# Substitutions in a nanobody against an ArsR-type protein

The target was a bacterial HTH arsR-type domain-containing protein.

Target sequence: MEQQALQFKALGDLTRLRLAALLAVNGETCVCHLARALGEPDYKISRHLTVLRSAGLVEARRQGTWMHYRLSSAQSDFDQRLREFLREALEGLPVVREDLERMLAKCCEVK

Starting nanobody, numbered sequentially like the target: EVQLVESGGGLVQPGGSLRLSCAASGSIDSNNAMAWYRQAPGKGRELVAGIFGGHVPIYADSVKGRFTISRDNAKNTLYLQMNSLRPEDTAVYYCAFVYFGSSGPGAEYYWGQGTLVTVSS

In silico complex, binder last:
Amino acid sequence: MEQQALQFKALGDLTRLRLAALLAVNGETCVCHLARALGEPDYKISRHLTVLRSAGLVEARRQGTWMHYRLSSAQSDFDQRLREFLREALEGLPVVREDLERMLAKCCEVK
Amino acid sequence: EVQLVESGGGLVQPGGSLRLSCAASGSIDSNNAMAWYRQAPGKGRELVAGIFGGHVPIYADSVKGRFTISRDNAKNTLYLQMNSLRPEDTAVYYCAFVYFGSSGPGAEYYWGQGTLVTVSS
């Protein structure tokens, strides 16, 4: 039960909940795209992702100078149900839809 | 590697409808986004609509209520139903496959060649 309690504490923050939703919907994503989606500086987003990683909710992968994050693989029925909940319950919320739109709009530079 | 082929563009009167199609081939990950962008003469390329995970649609404000994006996962084809077309919708429409897990700060875009939509009397 200690791990599950840590995970709920980590998700008990608006920013971290939005990050978890984006990762559940989009899959593995570079920290820069997550920051642009939420409209926050990279360092703030990295800090929140570290909290999620410490709780075992996300995994980090370094590729060159960039950090990529994804939801960690499910290791139990609890893990599987939590990941399904994050995707299914949050993907329809207006704030998450707006975050997703910013990912697509901001990544398409006009130059 | 992804290849995208758009079709369905053409000339239509204001108030008319068109349906754009984008057939995708190659290695497609269902966790990536597909989207329609458009570029009018003298303007930058702008987002029209996107779909995440094959079922989470998003729309630019200018097309909400008039355009509908959808994806047929069995055919690996992206659609854009465009209703109530206006002259300002005139542009080259591009299908895109967008991968956010690339090794750089920019997303990886795979573009089609574009299909021209002209809305004129």

All structures and outcomes were computed rather than measured, with each effect resting on how a structure prediction model rated the interface.

1. Gly54Ser in CDR2, with Tyr99Asp and Gly101Ser in CDR3, was predicted to boost binding over the starting design. Unlike the glycine, Ser54 lay against target Val25 and hydrogen-bonded to its backbone. Ser101 kept a backbone bond to target His68 and added contact with target Glu28, while Asp99 only grazed target His33. The small polar serines plausibly helped, though neither was tested alone. This variant became the incumbent.

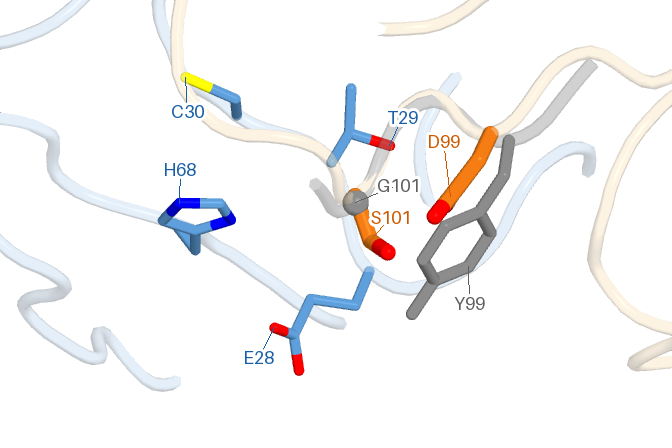
Gly101Ser and Tyr99Asp near target Glu28, Cys30 and His68, with old side chains gray, new ones orange and target residues blue. Here and below, any dashes link polar atoms that lie close in one sampled model; the text counts only contacts that most of the models share.

2. Asn31Arg in CDR1 and Ser103Asp in CDR3 came out behind in the prediction. Arg31 remained peripheral. Asp103 kept the hydrogen bond to target His68 but exchanged target Trp66 for Gln63, and binder Ser102 lost its bonds to target His33. A carboxylate may be a poor neighbor for that aromatic ring.

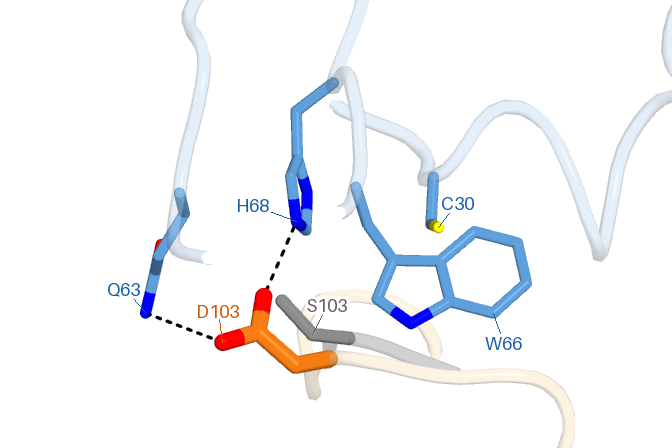
Ser103Asp beside target Gln63, Trp66 and His68.

3. Phe52Tyr and Ile58Val, both in CDR2, were predicted to be helpful. Tyr52 retained the ring's contacts with target Val25, Asn26, Leu100 and Leu104, reached target Met103, and hydrogen-bonded to the backbone of target Leu100. Val58 touched the same residues as isoleucine, so the added hydroxyl seemed the likelier cause. Both substitutions were carried forward.

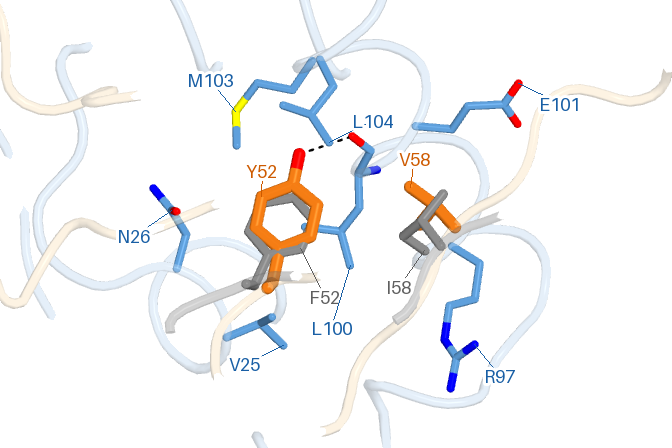
Phe52Tyr and Ile58Val among target Val25, Arg97, Leu100, Met103 and Leu104.

4. The CDR2 combination Gly50Thr, Tyr52Asn and Tyr59Arg was predicted to bind far worse. The model could not place this nanobody reliably, leaving its contacts unknown. Gly50 and Tyr59 had only brushed the target, so losing the well-embedded Tyr52 ring was one plausible explanation.

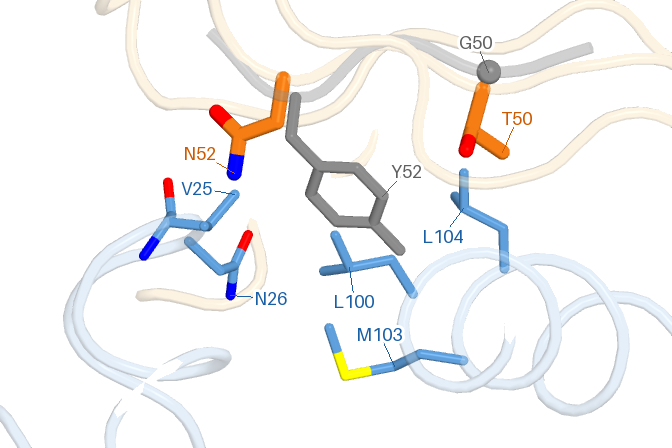
Tyr52Asn and Gly50Thr, laid onto the earlier pose, near target Val25, Leu100 and Leu104.

5. Tyr52Trp and Val58Gln in CDR2, with Pro105Phe in CDR3, came out far behind in the prediction. Again no trustworthy arrangement emerged. Val58 had rested against target Arg97, Leu100 and Glu101, and Pro105 against target Trp66, so the disturbance could have arisen at several places.

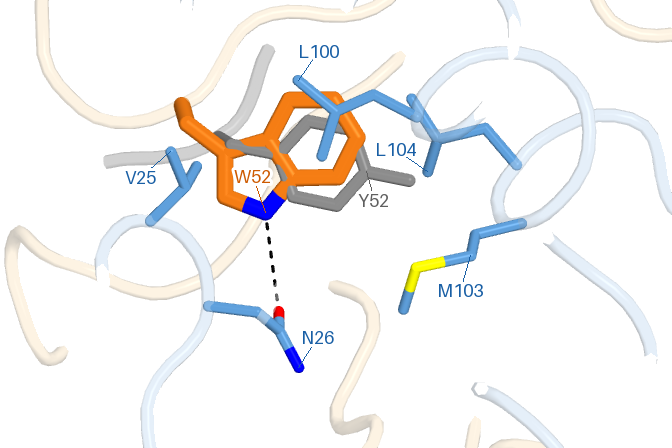
Tyr52Trp with target Val25, Asn26, Leu100 and Leu104.

6. Pairing Tyr52Trp with Val56Ile in CDR2 was predicted to diminish binding. Tryptophan kept most of the ring contacts and hydrogen-bonded to target Asn26, but gave up target Met103 and the bond to target Leu100. Ile56 lost target Val25. The larger side chains apparently fitted less well.

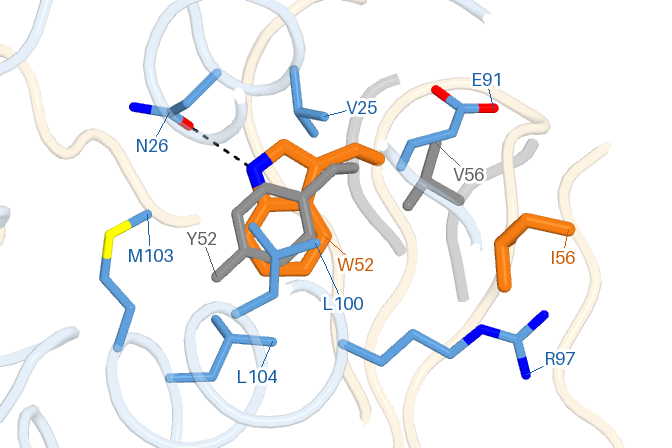
Tyr52Trp and Val56Ile near target Val25, Asn26, Glu91 and Leu100.

7. The variant carrying Val56Trp in CDR2 and Pro105Gln and Tyr109Trp in CDR3 was inferior by the score. Trp56 reached target Arg87 and Leu100 but left target Arg97. Gln105 lacked proline's backbone bond to target Arg36, and Trp109 lacked tyrosine's bonds to the backbone of target Leu104 and Cys108. Extra aromatic surface seemed not to repay those losses.

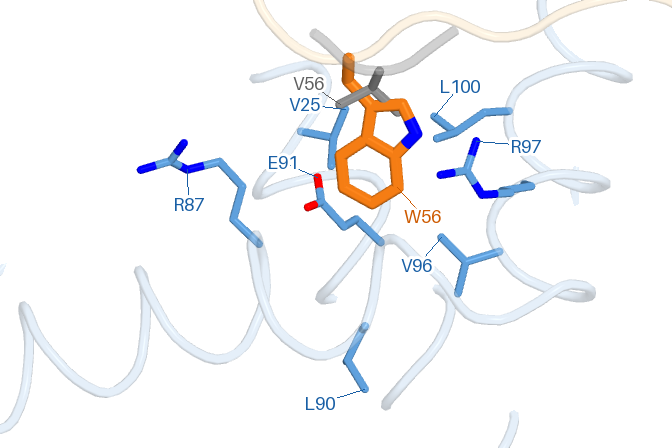
Val56Trp among target Val25, Arg87, Glu91, Arg97 and Leu100.

8. Pro57Val in CDR2, with Ser101Gln and Gly104Leu in CDR3, was predicted to be harmless. Positions 57 and 101 still bonded to target Arg97 and His68 through their own backbones, which may explain their tolerance of new side chains. Leu104 found no lasting partner. With nothing gained overall, the incumbent stayed.

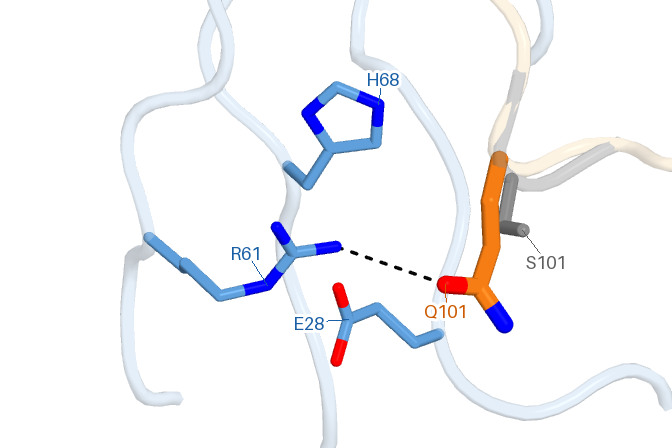
Ser101Gln beside target Glu28, Arg61 and His68.

9. Tyr52Ser in CDR2 and Ser102Arg in CDR3 were predicted to be very harmful. Ser52 bonded to the backbone of target Val25 but surrendered all the ring's packing, and Arg102 gained a backbone bond to target His33. Hydrogen bonds apparently could not replace coverage of the hydrophobic patch.

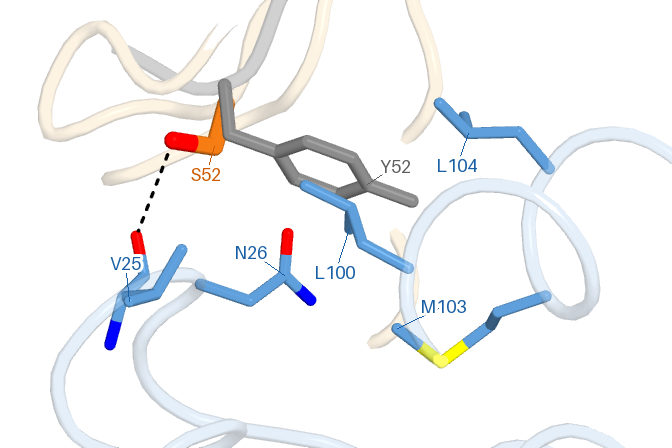
Tyr52Ser facing target Val25, Leu100, Met103 and Leu104.

10. Ser30Met, Tyr59Leu and Ser101Thr, one in each CDR, came out level in the prediction and were not kept. Position 30 made no persistent contact, and position 59 still only skimmed target Glu101. Thr101 stayed against target Glu28 without the bond to target His68, suggesting that this bond was dispensable.

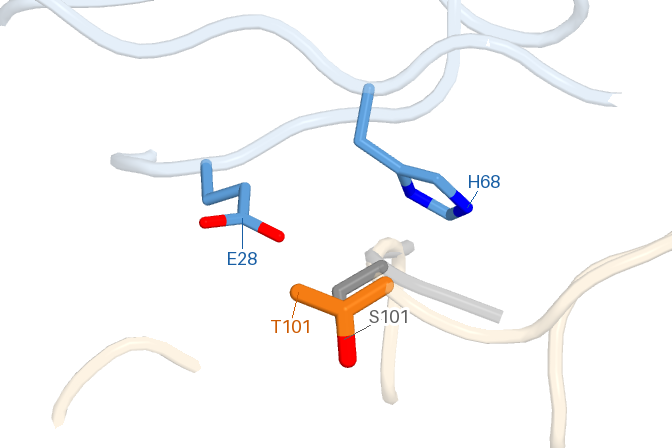
Ser101Thr near target Glu28 and His68.

11. With Ser103Pro and Tyr109Leu in CDR3, the nanobody was predicted to bind better. Pro103 settled against target Gln63 and Trp66, which serine had merely brushed. Leu109 kept contact with target Cys107 and Cys108 despite losing tyrosine's hydrogen bonds. Proline's nonpolar ring may have suited the tryptophan and stiffened the loop, but the substitutions were not separated. Both entered the incumbent.

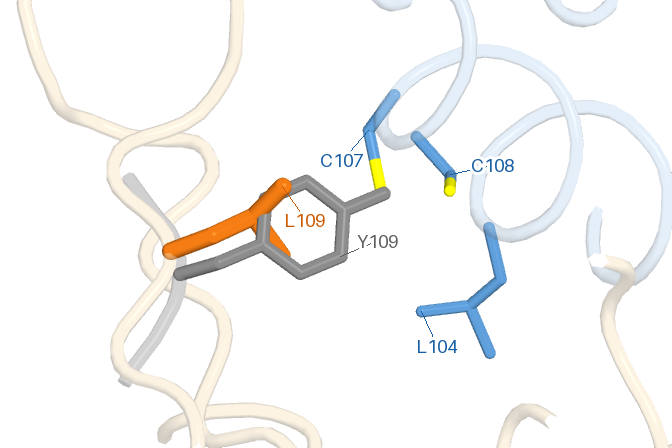
Tyr109Leu beside target Leu104, Cys107 and Cys108.

12. His55Gly in CDR2 and Ala107Pro in CDR3 were predicted to be harmful. Position 55 had no stable partner before or after. Pro107 gained contact with target His33 and Cys107, while binder Ala35 lost target Leu104. These contacts did not clearly explain the decline.

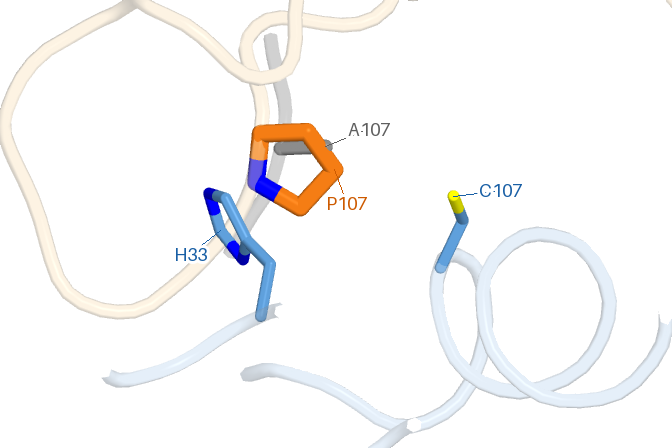
Ala107Pro near target His33 and Cys107.

13. Tyr52Arg in CDR2 and Ser102His in CDR3 were predicted to diminish binding sharply. Arg52 hydrogen-bonded to target Val25 and Asn26 but abandoned target Leu100, Met103 and Leu104. His102 remained as marginal as serine, which pointed to the charged replacement of the ring as the likelier problem.

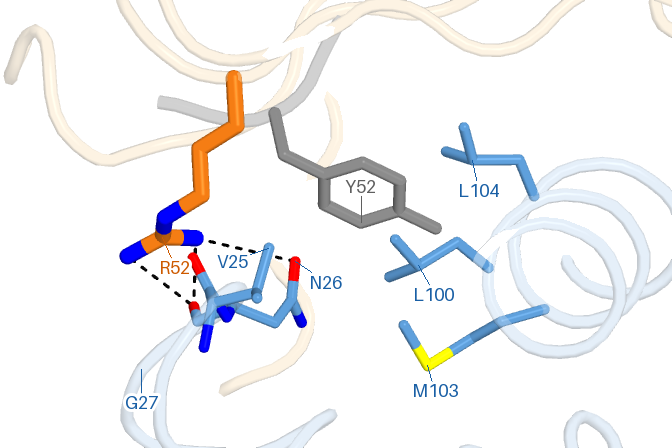
Tyr52Arg with target Val25, Asn26, Leu100 and Leu104.

14. The reversions Tyr52Phe, Pro103Ser and Leu109Tyr made a variant far inferior by the score. Phe52 lost target Met103 and the bond to target Leu100, Ser103 loosened from target Gln63 and Trp66, and Tyr109 missed target Cys108. This supported the incumbent's residues as a group, without dividing the credit.

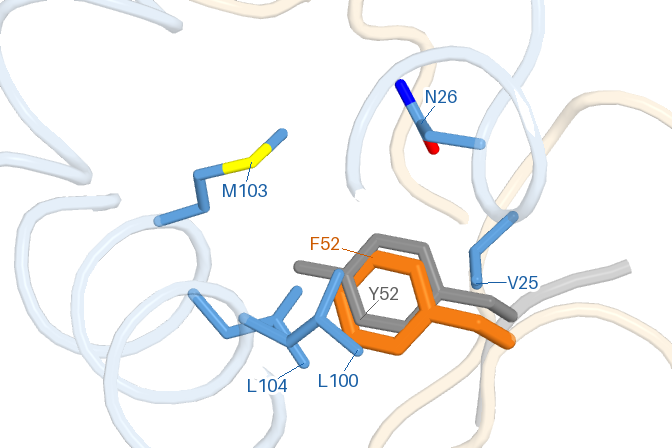
Tyr52Phe near target Val25, Leu100, Met103 and Leu104.

15. Phe100Leu and Ala107Pro, both in CDR3, came out behind in the prediction. The new leucine preserved the backbone pairing with target Cys30 but no longer reached target Leu104 or Cys107. Its smaller size may have mattered, although Pro107, again touching target His33 and Cys107, had also accompanied the decline in variant 12.

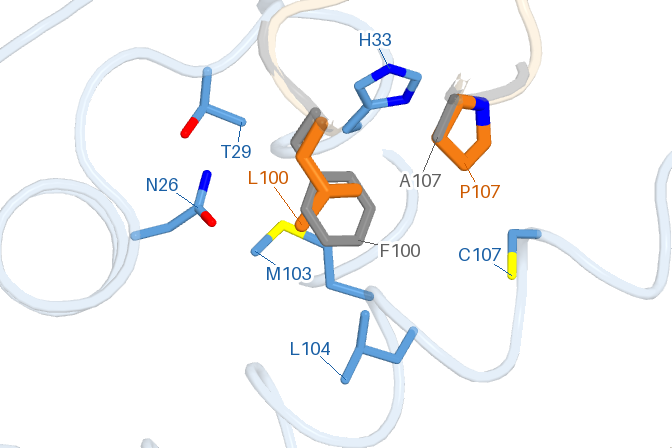
Phe100Leu and Ala107Pro among target Asn26, His33, Leu104 and Cys107.

16. Combining Tyr52Lys and Val56Ile in CDR2 with Gly104Ile in CDR3 gave a variant predicted to bind much worse. Lys52 retained only target Val25 and Asn26, Ile56 retained only target Glu91, and Ile104 engaged nothing consistently. Like arginine, lysine seemed ill suited to the patch around target Leu100.

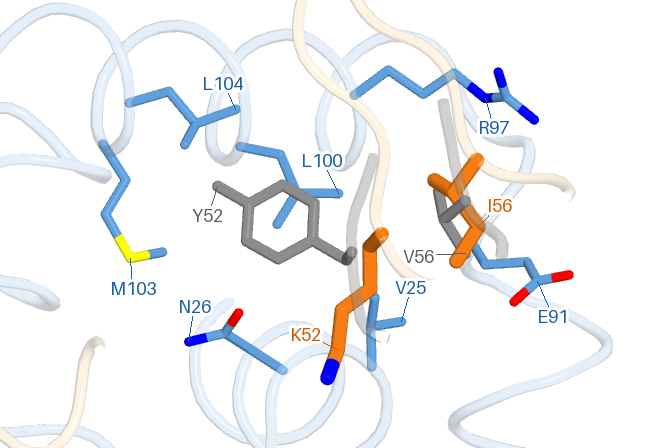
Tyr52Lys and Val56Ile near target Val25, Asn26, Glu91 and Leu100.

17. Gly50Ala and Ser54Gly in CDR2 were predicted to be strongly harmful. Gly54 lost the hydrogen bond to the backbone of target Val25. Ala50, like glycine, only grazed target Leu104, while binder Ala35 lost contact with that leucine. The missing bond, crowding by the new methyl group, or both could have been responsible.

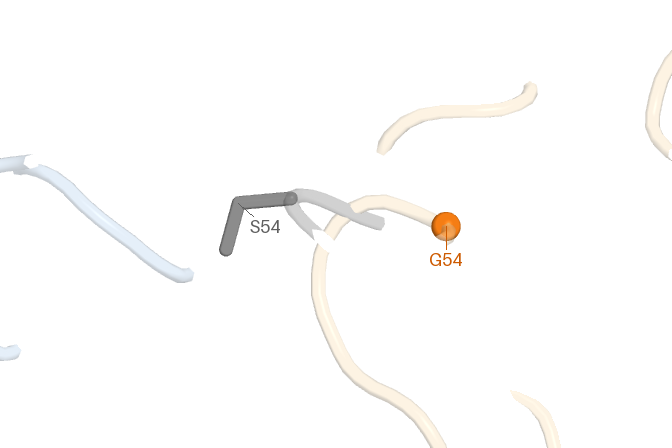
Ser54Gly, with the old binder laid onto the new pose and no target residue close enough to draw.

18. Tyr59Ser in CDR2 and Ser101His in CDR3 left predicted binding about unchanged, and the incumbent stood. Ser59 stayed peripheral, and His101 bonded to the backbone of target Glu28 instead of to target His68. A new salt bridge between binder Lys64 and target Glu101 may have offset losses that included binder Phe100's bond to target Cys30.

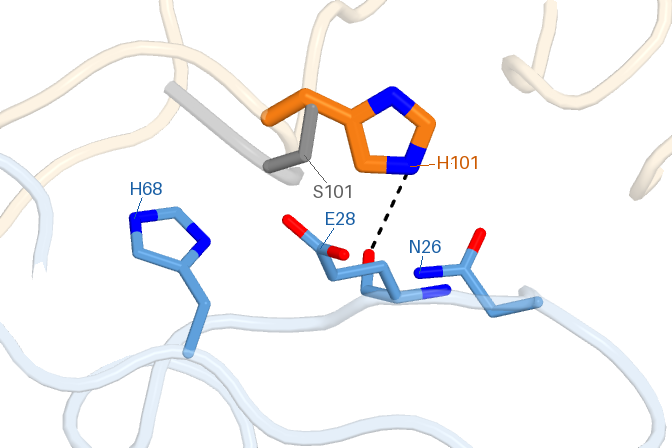
Ser101His beside target Asn26, Glu28 and His68.

19. Ala35Leu in CDR1, with Ser102Leu and Gly106Arg in CDR3, fell far behind in the prediction. Leu35 still touched target Leu104, Leu102 contributed little contact, and Arg106 bonded to the backbone of target Glu109. Framework Tyr37 of the binder shifted its hydrogen bond from target Leu104 to Cys108, suggesting that added bulk had displaced this helix.

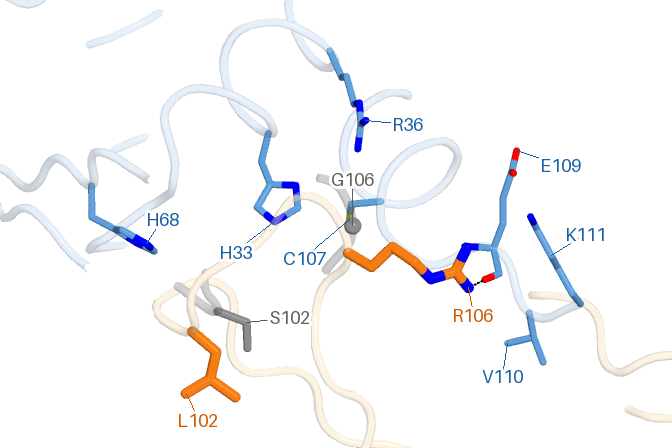
Gly106Arg and Ser102Leu near target His33, His68, Glu109 and Val110.

The best design was variant 11, which was predicted to bind far better than the start. It carried Phe52Tyr, Gly54Ser, Ile58Val, Tyr99Asp, Gly101Ser, Ser103Pro and Tyr109Leu.

Final sequence: EVQLVESGGGLVQPGGSLRLSCAASGSIDSNNAMAWYRQAPGKGRELVAGIYGSHVPVYADSVKGRFTISRDNAKNTLYLQMNSLRPEDTAVYYCAFVDFSSPGPGAELYWGQGTLVTVSS

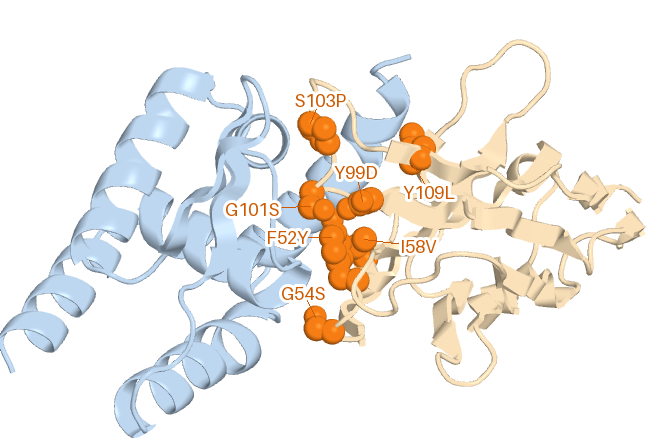
The final complex, with the target pale blue, the binder pale orange and side chains that differ from the start as orange spheres.

The predictions favored a binder that covered the hydrophobic face formed by target Leu100, Met103, Leu104, Cys107 and Cys108. Binder Tyr52 and Phe100 were central, each combining aromatic packing with a hydrogen bond to the target's backbone. Around them, the favored binder had a small hydrogen-bonding serine at 54, compact valines at 56 and 58, proline at 103 against target Trp66, and leucine at 109 against the cysteines, supported by its framework Tyr37, Leu47 and Trp111. Binder positions 30, 57, 59 and 101 tolerated change.

The predictions disfavored every variant that replaced Tyr52, whether with a small, charged or different aromatic residue. They also disfavored variants with extra bulk at binder positions 35, 50 or 56, aspartate at 103, or proline at 107. Because substitutions always came in groups, these preferences remained inferences, best supported where the same pattern recurred.